# Side-chain recognition between a minibinder and a Francisella IF-2 domain protein

The target is the translation initiation factor IF-2 N-terminal domain-containing protein of Francisella tularensis.

Target sequence: AKKGNLKAPKVKKQEFPKPVENTVRTVEIHEGLTVSELAQKMAVKGAEIVQVLFNMGVMATINPSLDQDTAILIVEEMGHKYTLH

Starting binder sequence: SPEEEARQRRELRRWLRSIARTARRKGYSAAVVRSTFATFAYFAKKDGYNRAIVDRVVGEEFREFLAQ

In silico complex, binder last:
């Protein structure tokens, strides 16, 4: 598989909002995304993501990888948009 | 500072109580809750919360979970 086609999710237009305070972020999701990376991208605490995961019925471990579907759900639950890579 | 420590306790307590409420509602075992609280503590320390405060609050909330 070619690396350059991981963006196949339909992004018909680049809708990157201008930087403003307290804005919705667009989070780039790739395979192997970790809880820590996701927390950084959304400017939240990793501990909060553990709580969100548990409330969704997902057991977070210290081994940090998230499958892509789970990462999408977290991003949406916390009020952001995403792109797939 | 005492203000920052109080804030950290409140934030940690809020999240742990949410976890505990879900665990009771779904009937998760004490072993599952203990494991989840340990994972939570790991990330809270990486997030920069005071380690002694994290350990104390996690312990208190787990004991509270067992008492109910």
């Amino acid at each position: 598989a070619k690396k350059g086609n991981l963006k196949a999710p339909k992004v018909k237009k680049q809708e990157f909002p201008k930087p403003v305070e307290n804005t919705v972020r667009t989070v780039e999701i790739h395979e192997g995304l970790t809880v820590s990376e996701l927390a950084q991208k959304m400017a939240v605490k990793g501990a909060e993501i553990v709580q969100v995961l548990f409330n969704m019925g997902v057991m977070a471990t210290i081994n940090p990888s998230l499958d892509q579907d789970t990462a999408i759900l977290i991003v949406e639950e916390m009020g952001h948009k995403y792109t797939l890579h | 500072s005492p203000e920052e420590e109080a804030r950290q306790r409140r934030e940690l307590r809020r999240w742990l109580r949410s976890i505990a409420r879900t665990a009771r509602r779904k009937g998760y075992s004490a072993a599952v809750v203990r494991s989840t609280f340990a994972t939570f503590a790991y990330f809270a320390k990486k997030d920069g919360y005071n380690r002694a405060i994290v350990d104390r609050v996690v312990g208190e909330e787990f004991r509270e979970f067992l008492a109910q």

All structures and effects on binding are computed predictions, plausible estimates rather than measurements.

## 1. A23→V

Predicted binding deteriorates sharply after A23→V. In the starting binder, the first parent sequence, A23 on helix 1 rests against target F54. The valine design cannot be placed reliably on the target, perhaps because a branched side chain crowds that ring.

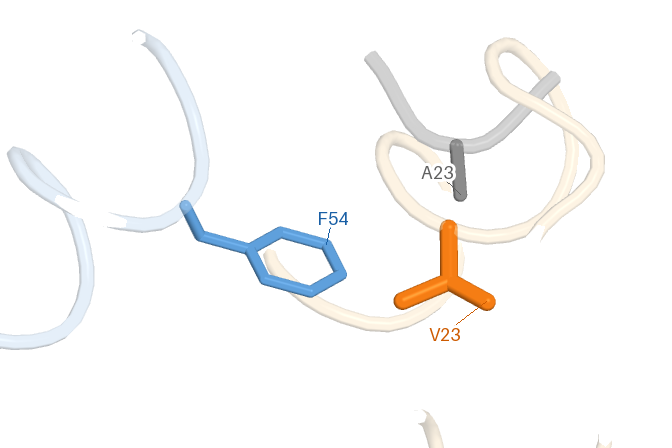
A23→V beside target F54, with the old side chain in gray, the new one in orange and the target in blue. Only one of the repeated predictions is pictured each time, with dashes for its possible hydrogen bonds; the description keeps to bonds found in a majority of the models.

## 2. A23→V + Y42→E + Y49→D

The A23→V + Y42→E + Y49→D design is expected to bind far worse. Acids replace the tyrosines that meet target I62 and K45, and no dependable complex emerges. Since A23→V alone causes a large decline, the effect of the acids cannot be judged.

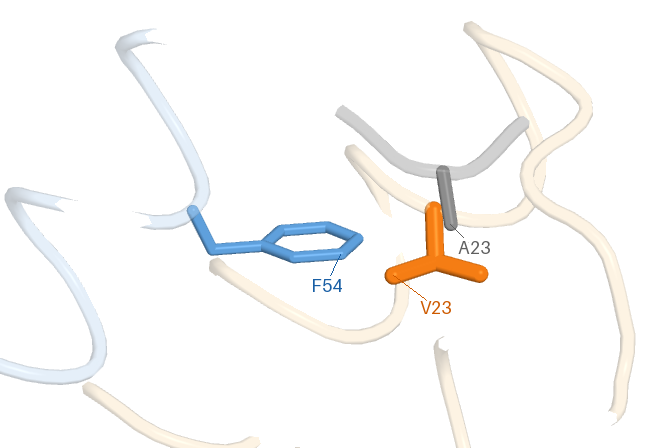
A23→V near target F54, with the variant laid onto the earlier pose.

## 3. T36→Q

The binder receives T36→Q, and the predicted outcome is an improvement. On helix 2, T36 touches target F54. Glutamine keeps that contact and reaches target A60, forming a hydrogen bond to its backbone. The longer side chain probably delivers a polar group where threonine cannot. This design becomes the parent sequence.

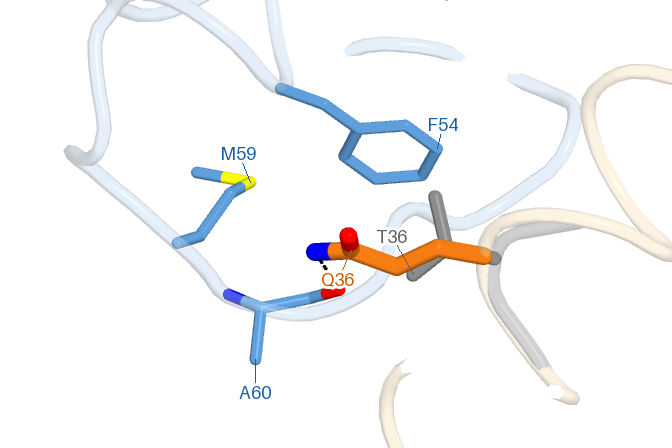
T36→Q with target F54, M59 and A60, the old binder laid onto the new pose.

## 4. T22→S

Modelled binding falls steeply after T22→S. The parent's T22, on helix 1, lies against target N55, whereas the serine design has no well-defined placement. Serine retains the hydroxyl, which suggests that threonine's methyl group matters, either for packing or for orienting that hydroxyl.

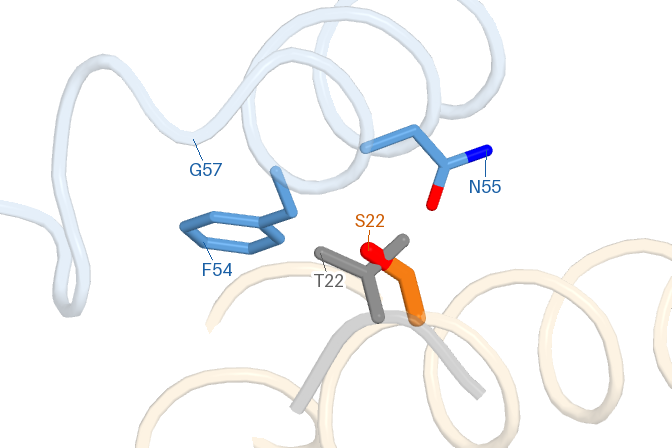
T22→S with target F54, N55 and G57.

## 5. A44→V

The A44→V design is predicted to bind much worse. Binder A44, on helix 2, only grazes target A47, yet valine leaves the binding mode uncertain. So slight a contact does not explain the loss, although added bulk might disturb the binder's own packing.

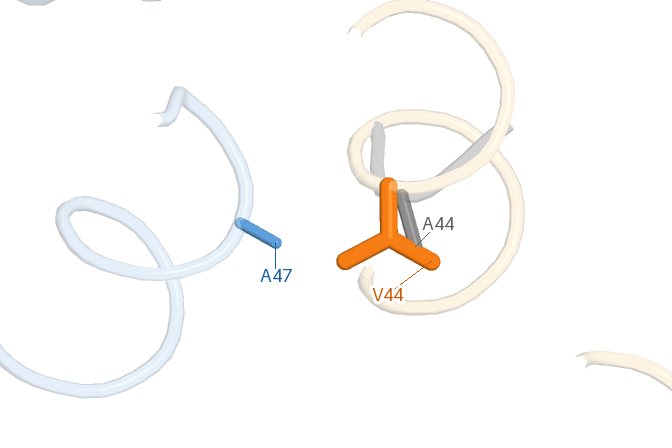
A44→V near target A47, with the variant laid onto the earlier pose.

## 6. I19→L + F40→Q + A44→N

With I19→L + F40→Q + A44→N, the computed outcome is a large decline. In the parent sequence, I19 meets target Q51 and F54, while F40 and, marginally, A44 meet target A47. The new design lacks a convincing fit. Polar amides may suit the target alanine poorly, but no substitution is tested alone here.

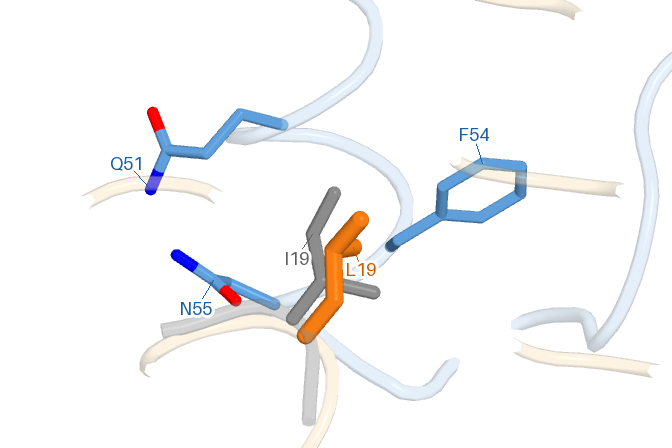
I19→L with target Q51, F54 and N55, the variant laid onto the earlier pose.

## 7. D47→A

Predicted binding weakens greatly after D47→A. Binder D47, on helix 2, lies against target K45 and hydrogen bonds to the backbone of target G46 and A47. A carboxylate is well suited to backbone NH groups beside a lysine. Alanine cannot accept those bonds, which likely explains why no clear binding mode remains.

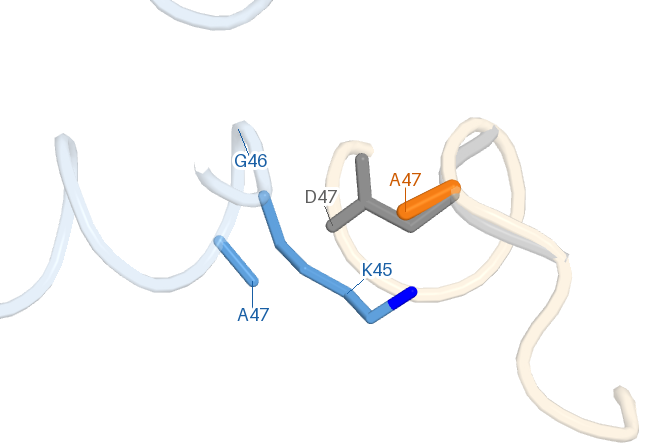
Binder D47→A with target K45, G46 and A47, the variant laid onto the earlier pose.

## 8. I19→M

The I19→M design is expected to bind far better. Both side chains reach from helix 1 to target Q51 and F54, so the contact partners do not explain the gain. Methionine is unbranched and flexible, and its sulfur interacts well with aromatic rings, so it may fit the same surface more closely. The parent sequence now carries Q36 and M19.

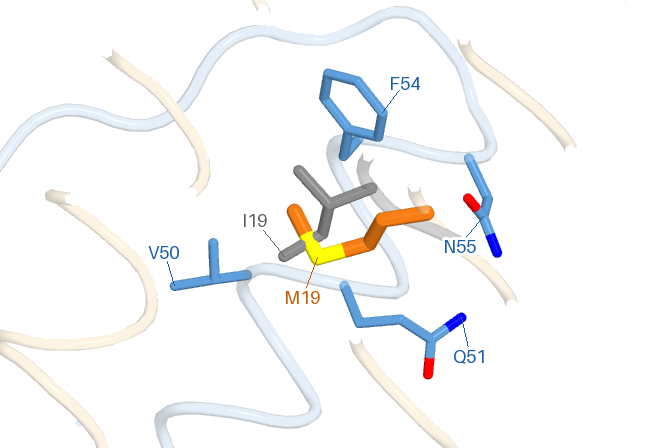
I19→M with target V50, Q51, F54 and N55.

## 9. W15→H + M19→I + F40→A

The substitutions are W15→H + M19→I + F40→A, and the modelled result is a severe decline. Binder W15 spans target K45, A47, E48 and Q51, and binder F40 also covers target A47. Shrinking both while undoing the methionine gain leaves no trustworthy complex, and the blame cannot be apportioned.

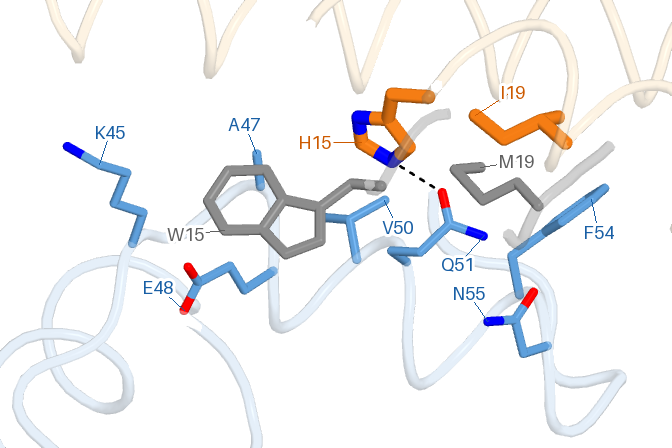
W15→H + M19→I with target residues including K45, E48, Q51 and F54.

## 10. M19→Y + F40→M + F43→L

Computed binding deteriorates greatly after M19→Y + F40→M + F43→L. The parent's F43, on helix 2, occupies a hydrophobic patch formed by target V35, V50 and I62. Leucine might underfill it, methionine might cover target A47 less well, or tyrosine might crowd target F54. With the new placement uncertain, these possibilities remain open.

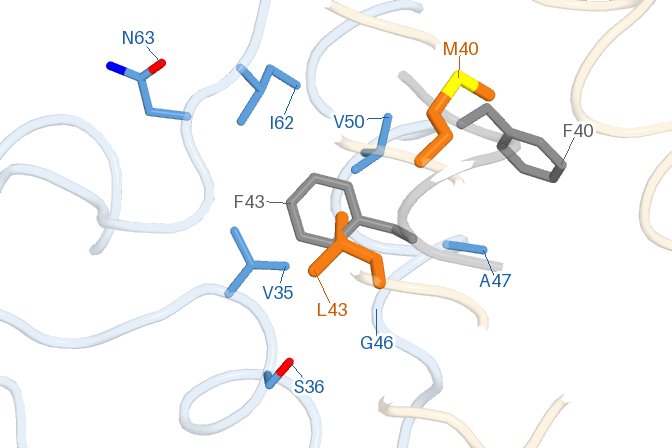
F43→L + F40→M with target residues including V35, A47, V50 and I62.

## 11. K26→P + F43→Y + D47→V

The K26→P + F43→Y + D47→V design is predicted to bind far worse. No reliable arrangement is found, and each substitution offers a possible cause. Binder K26 only brushes target N55, but proline can distort helix 1. Tyrosine brings a hydroxyl to the hydrophobic patch, and valine removes the carboxylate that holds the target backbone.

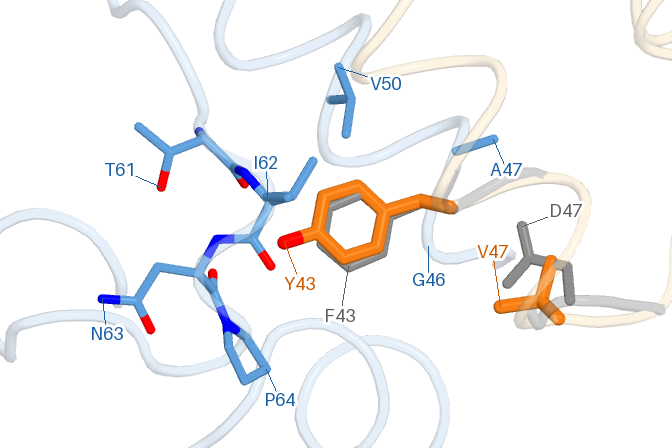
F43→Y + D47→V near target G46, A47, V50 and I62, the variant laid onto the earlier pose.

## 12. F43→Q

The binder receives F43→Q, and the expected outcome is a decline. Glutamine still touches target V35 and V50 and now meets G46 and A47, but loses I62. The design keeps its place on the target, yet a polar amide is probably a poorer match than a phenyl ring for these aliphatic side chains.

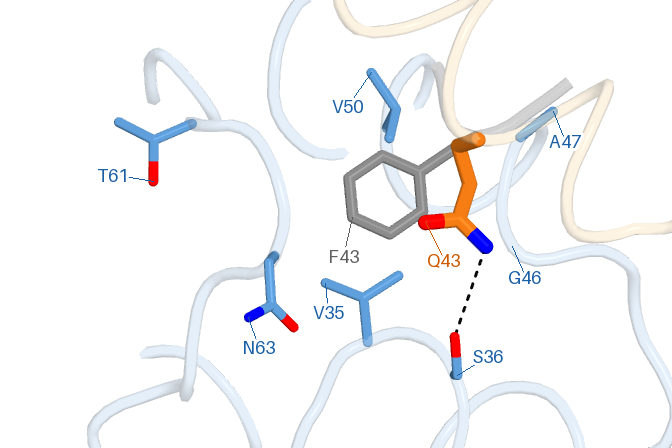
F43→Q with target residues including V35, G46, A47 and V50.

## 13. Y28→Q

Predicted binding deteriorates after Y28→Q. From the loop between helices 1 and 2, Y28 lies against target F54 and M59, whereas glutamine finds no lasting partner. Binder A23 also loses target F54, and binder V32 and Q36 lose M59. New contacts from binder T39 to target F54 and binder F40 to target Q51 apparently do not compensate. The tyrosine seems to hold this end of the interface together.

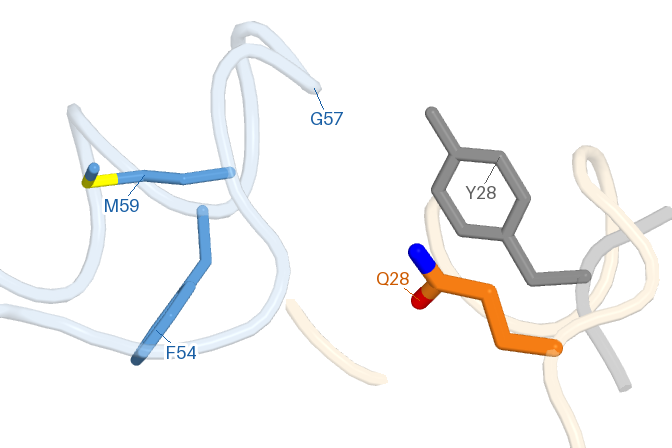
Y28→Q with target F54, G57 and M59.

## 14. W15→H

The W15→H design is modelled to bind about equally well. At this helix 1 position, histidine gives up target K45 and A47, keeps E48 and Q51, and adds a hydrogen bond to Q51. Binder T22 gains target F54, and binder F43 gains target A47. These additions may offset the smaller ring, and the result suggests that histidine alone does not account for design 9. The parent sequence keeps W15.

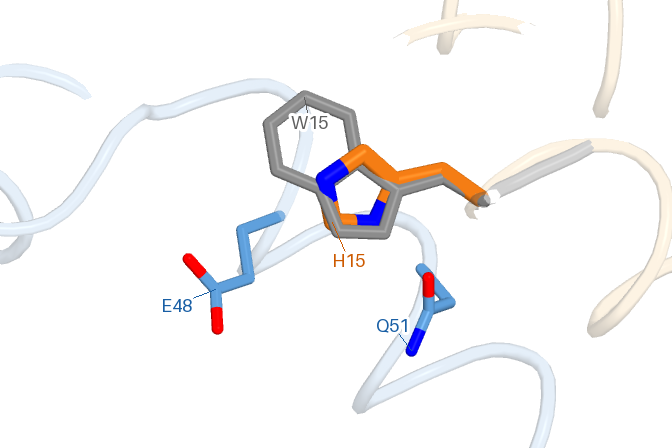
W15→H with target E48 and Q51, the old binder laid onto the new pose.

## 15. D47→V

With D47→V, the predicted outcome is a large decline. Valine cannot hydrogen bond to the backbone of target G46 and A47 or complement the charge of K45, and the complex becomes ill defined. The similar result with alanine points to a need for aspartate's polar chemistry. This substitution could by itself account for design 11.

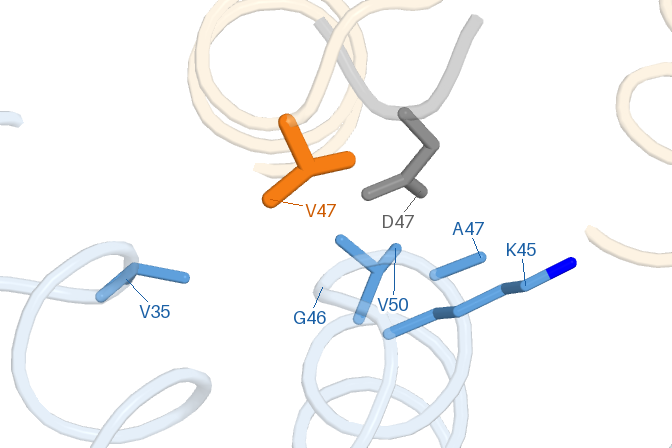
D47→V with target V35, K45, G46, A47 and V50.

## 16. W15→R + M19→I + Q36→T

Modelled binding drops sharply after W15→R + M19→I + Q36→T. The design surrenders both the methionine beside target F54 and the glutamine that bonds to target A60, and no credible docking remains. These reversions probably contribute, so the effect of arginine near target K45 and E48 is unresolved.

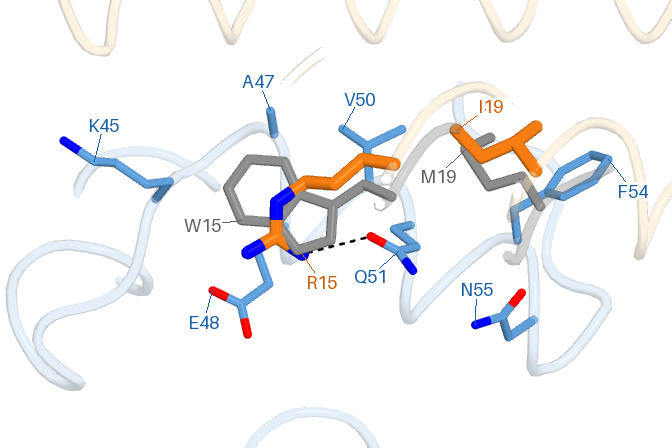
W15→R + M19→I with target residues including K45, E48, Q51 and F54.

## 17. Q36→I

The Q36→I design is expected to bind worse. Isoleucine retains target F54 and reaches V50 and I62, but loses M59 and the hydrogen bond to A60. Binder Y28 and V32 also part from target M59, and binder T39 from A60, although binder T22 gains F54 and V32 gains A60. As with threonine here, nonpolar contact seems an inadequate replacement for glutamine's bond to the backbone.

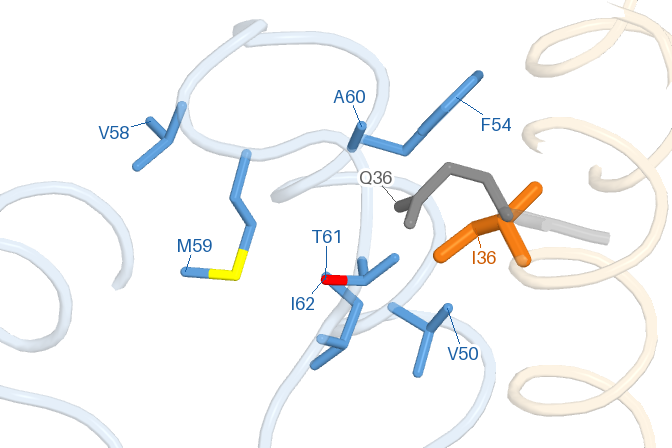
Q36→I with target residues including V50, F54, M59, A60 and I62.

## 18. T39→V + Y42→H + K46→L

Helix 2 receives T39→V + Y42→H + K46→L, and the computed outcome is an improvement. Binder V39 meets target V50, A60 and T61 just as threonine does, and H42 preserves the contact with target I62. Binder K46 skims target S36, while leucine has no persistent partner. The contacts offer no clear explanation. Valine may suit its largely nonpolar surroundings and leucine may support the helix, but the credit belongs to the set, which is carried forward.

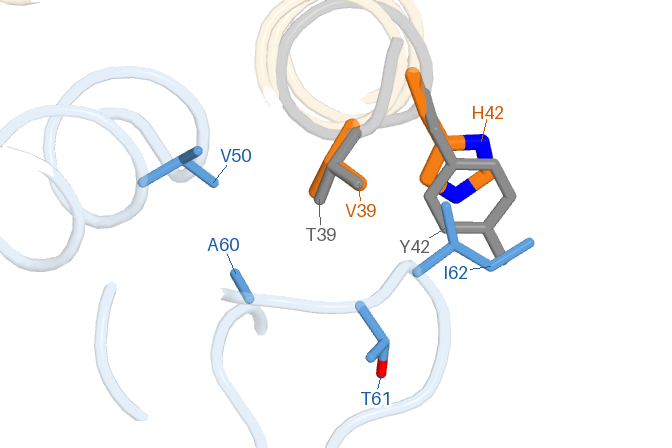
T39→V + Y42→H with target V50, A60, T61 and I62.

## What the target asks of a binder

The best design combines I19→M + T36→Q + T39→V + Y42→H + K46→L and is predicted to bind far better than the starting binder, with a well-defined interface.

Final sequence: SPEEEARQRRELRRWLRSMARTARRKGYSAAVVRSQFAVFAHFAKLDGYNRAIVDRVVGEEFREFLAQ

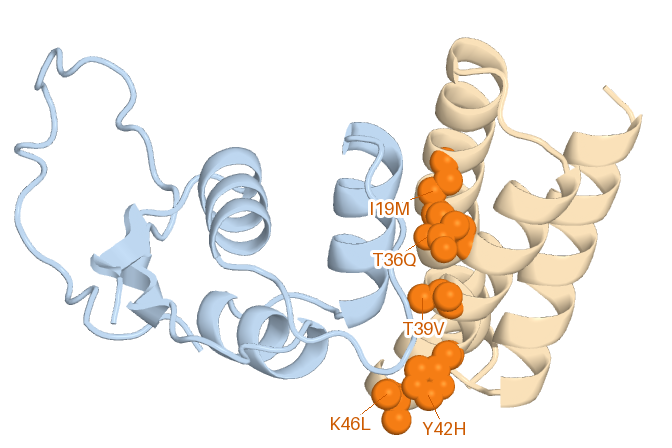
The whole final complex, with the target in pale blue, the binder in pale orange and the side chains that differ from the start as orange spheres.

The predictions favor a closely fitted surface around target F54, built from a flexible methionine at binder position 19, threonine at 22, a small alanine at 23 and an aromatic ring at 28 that also covers target M59. They favor phenylalanine at binder position 43 for the hydrophobic patch of target V35, V50 and I62. They also favor polar anchors on the target backbone, with binder Q36 reaching A60 and binder D47 reaching G46 and A47.

There is some latitude at binder position 15, where tryptophan and histidine fare alike, while V39, H42 and L46 are supported only as a group. Predicted binding suffers when the alanines at 23 or 44 grow to valine, T22 loses its methyl group, the rings at 28 or 43 give way to glutamine, or either backbone anchor is exchanged for a nonpolar side chain.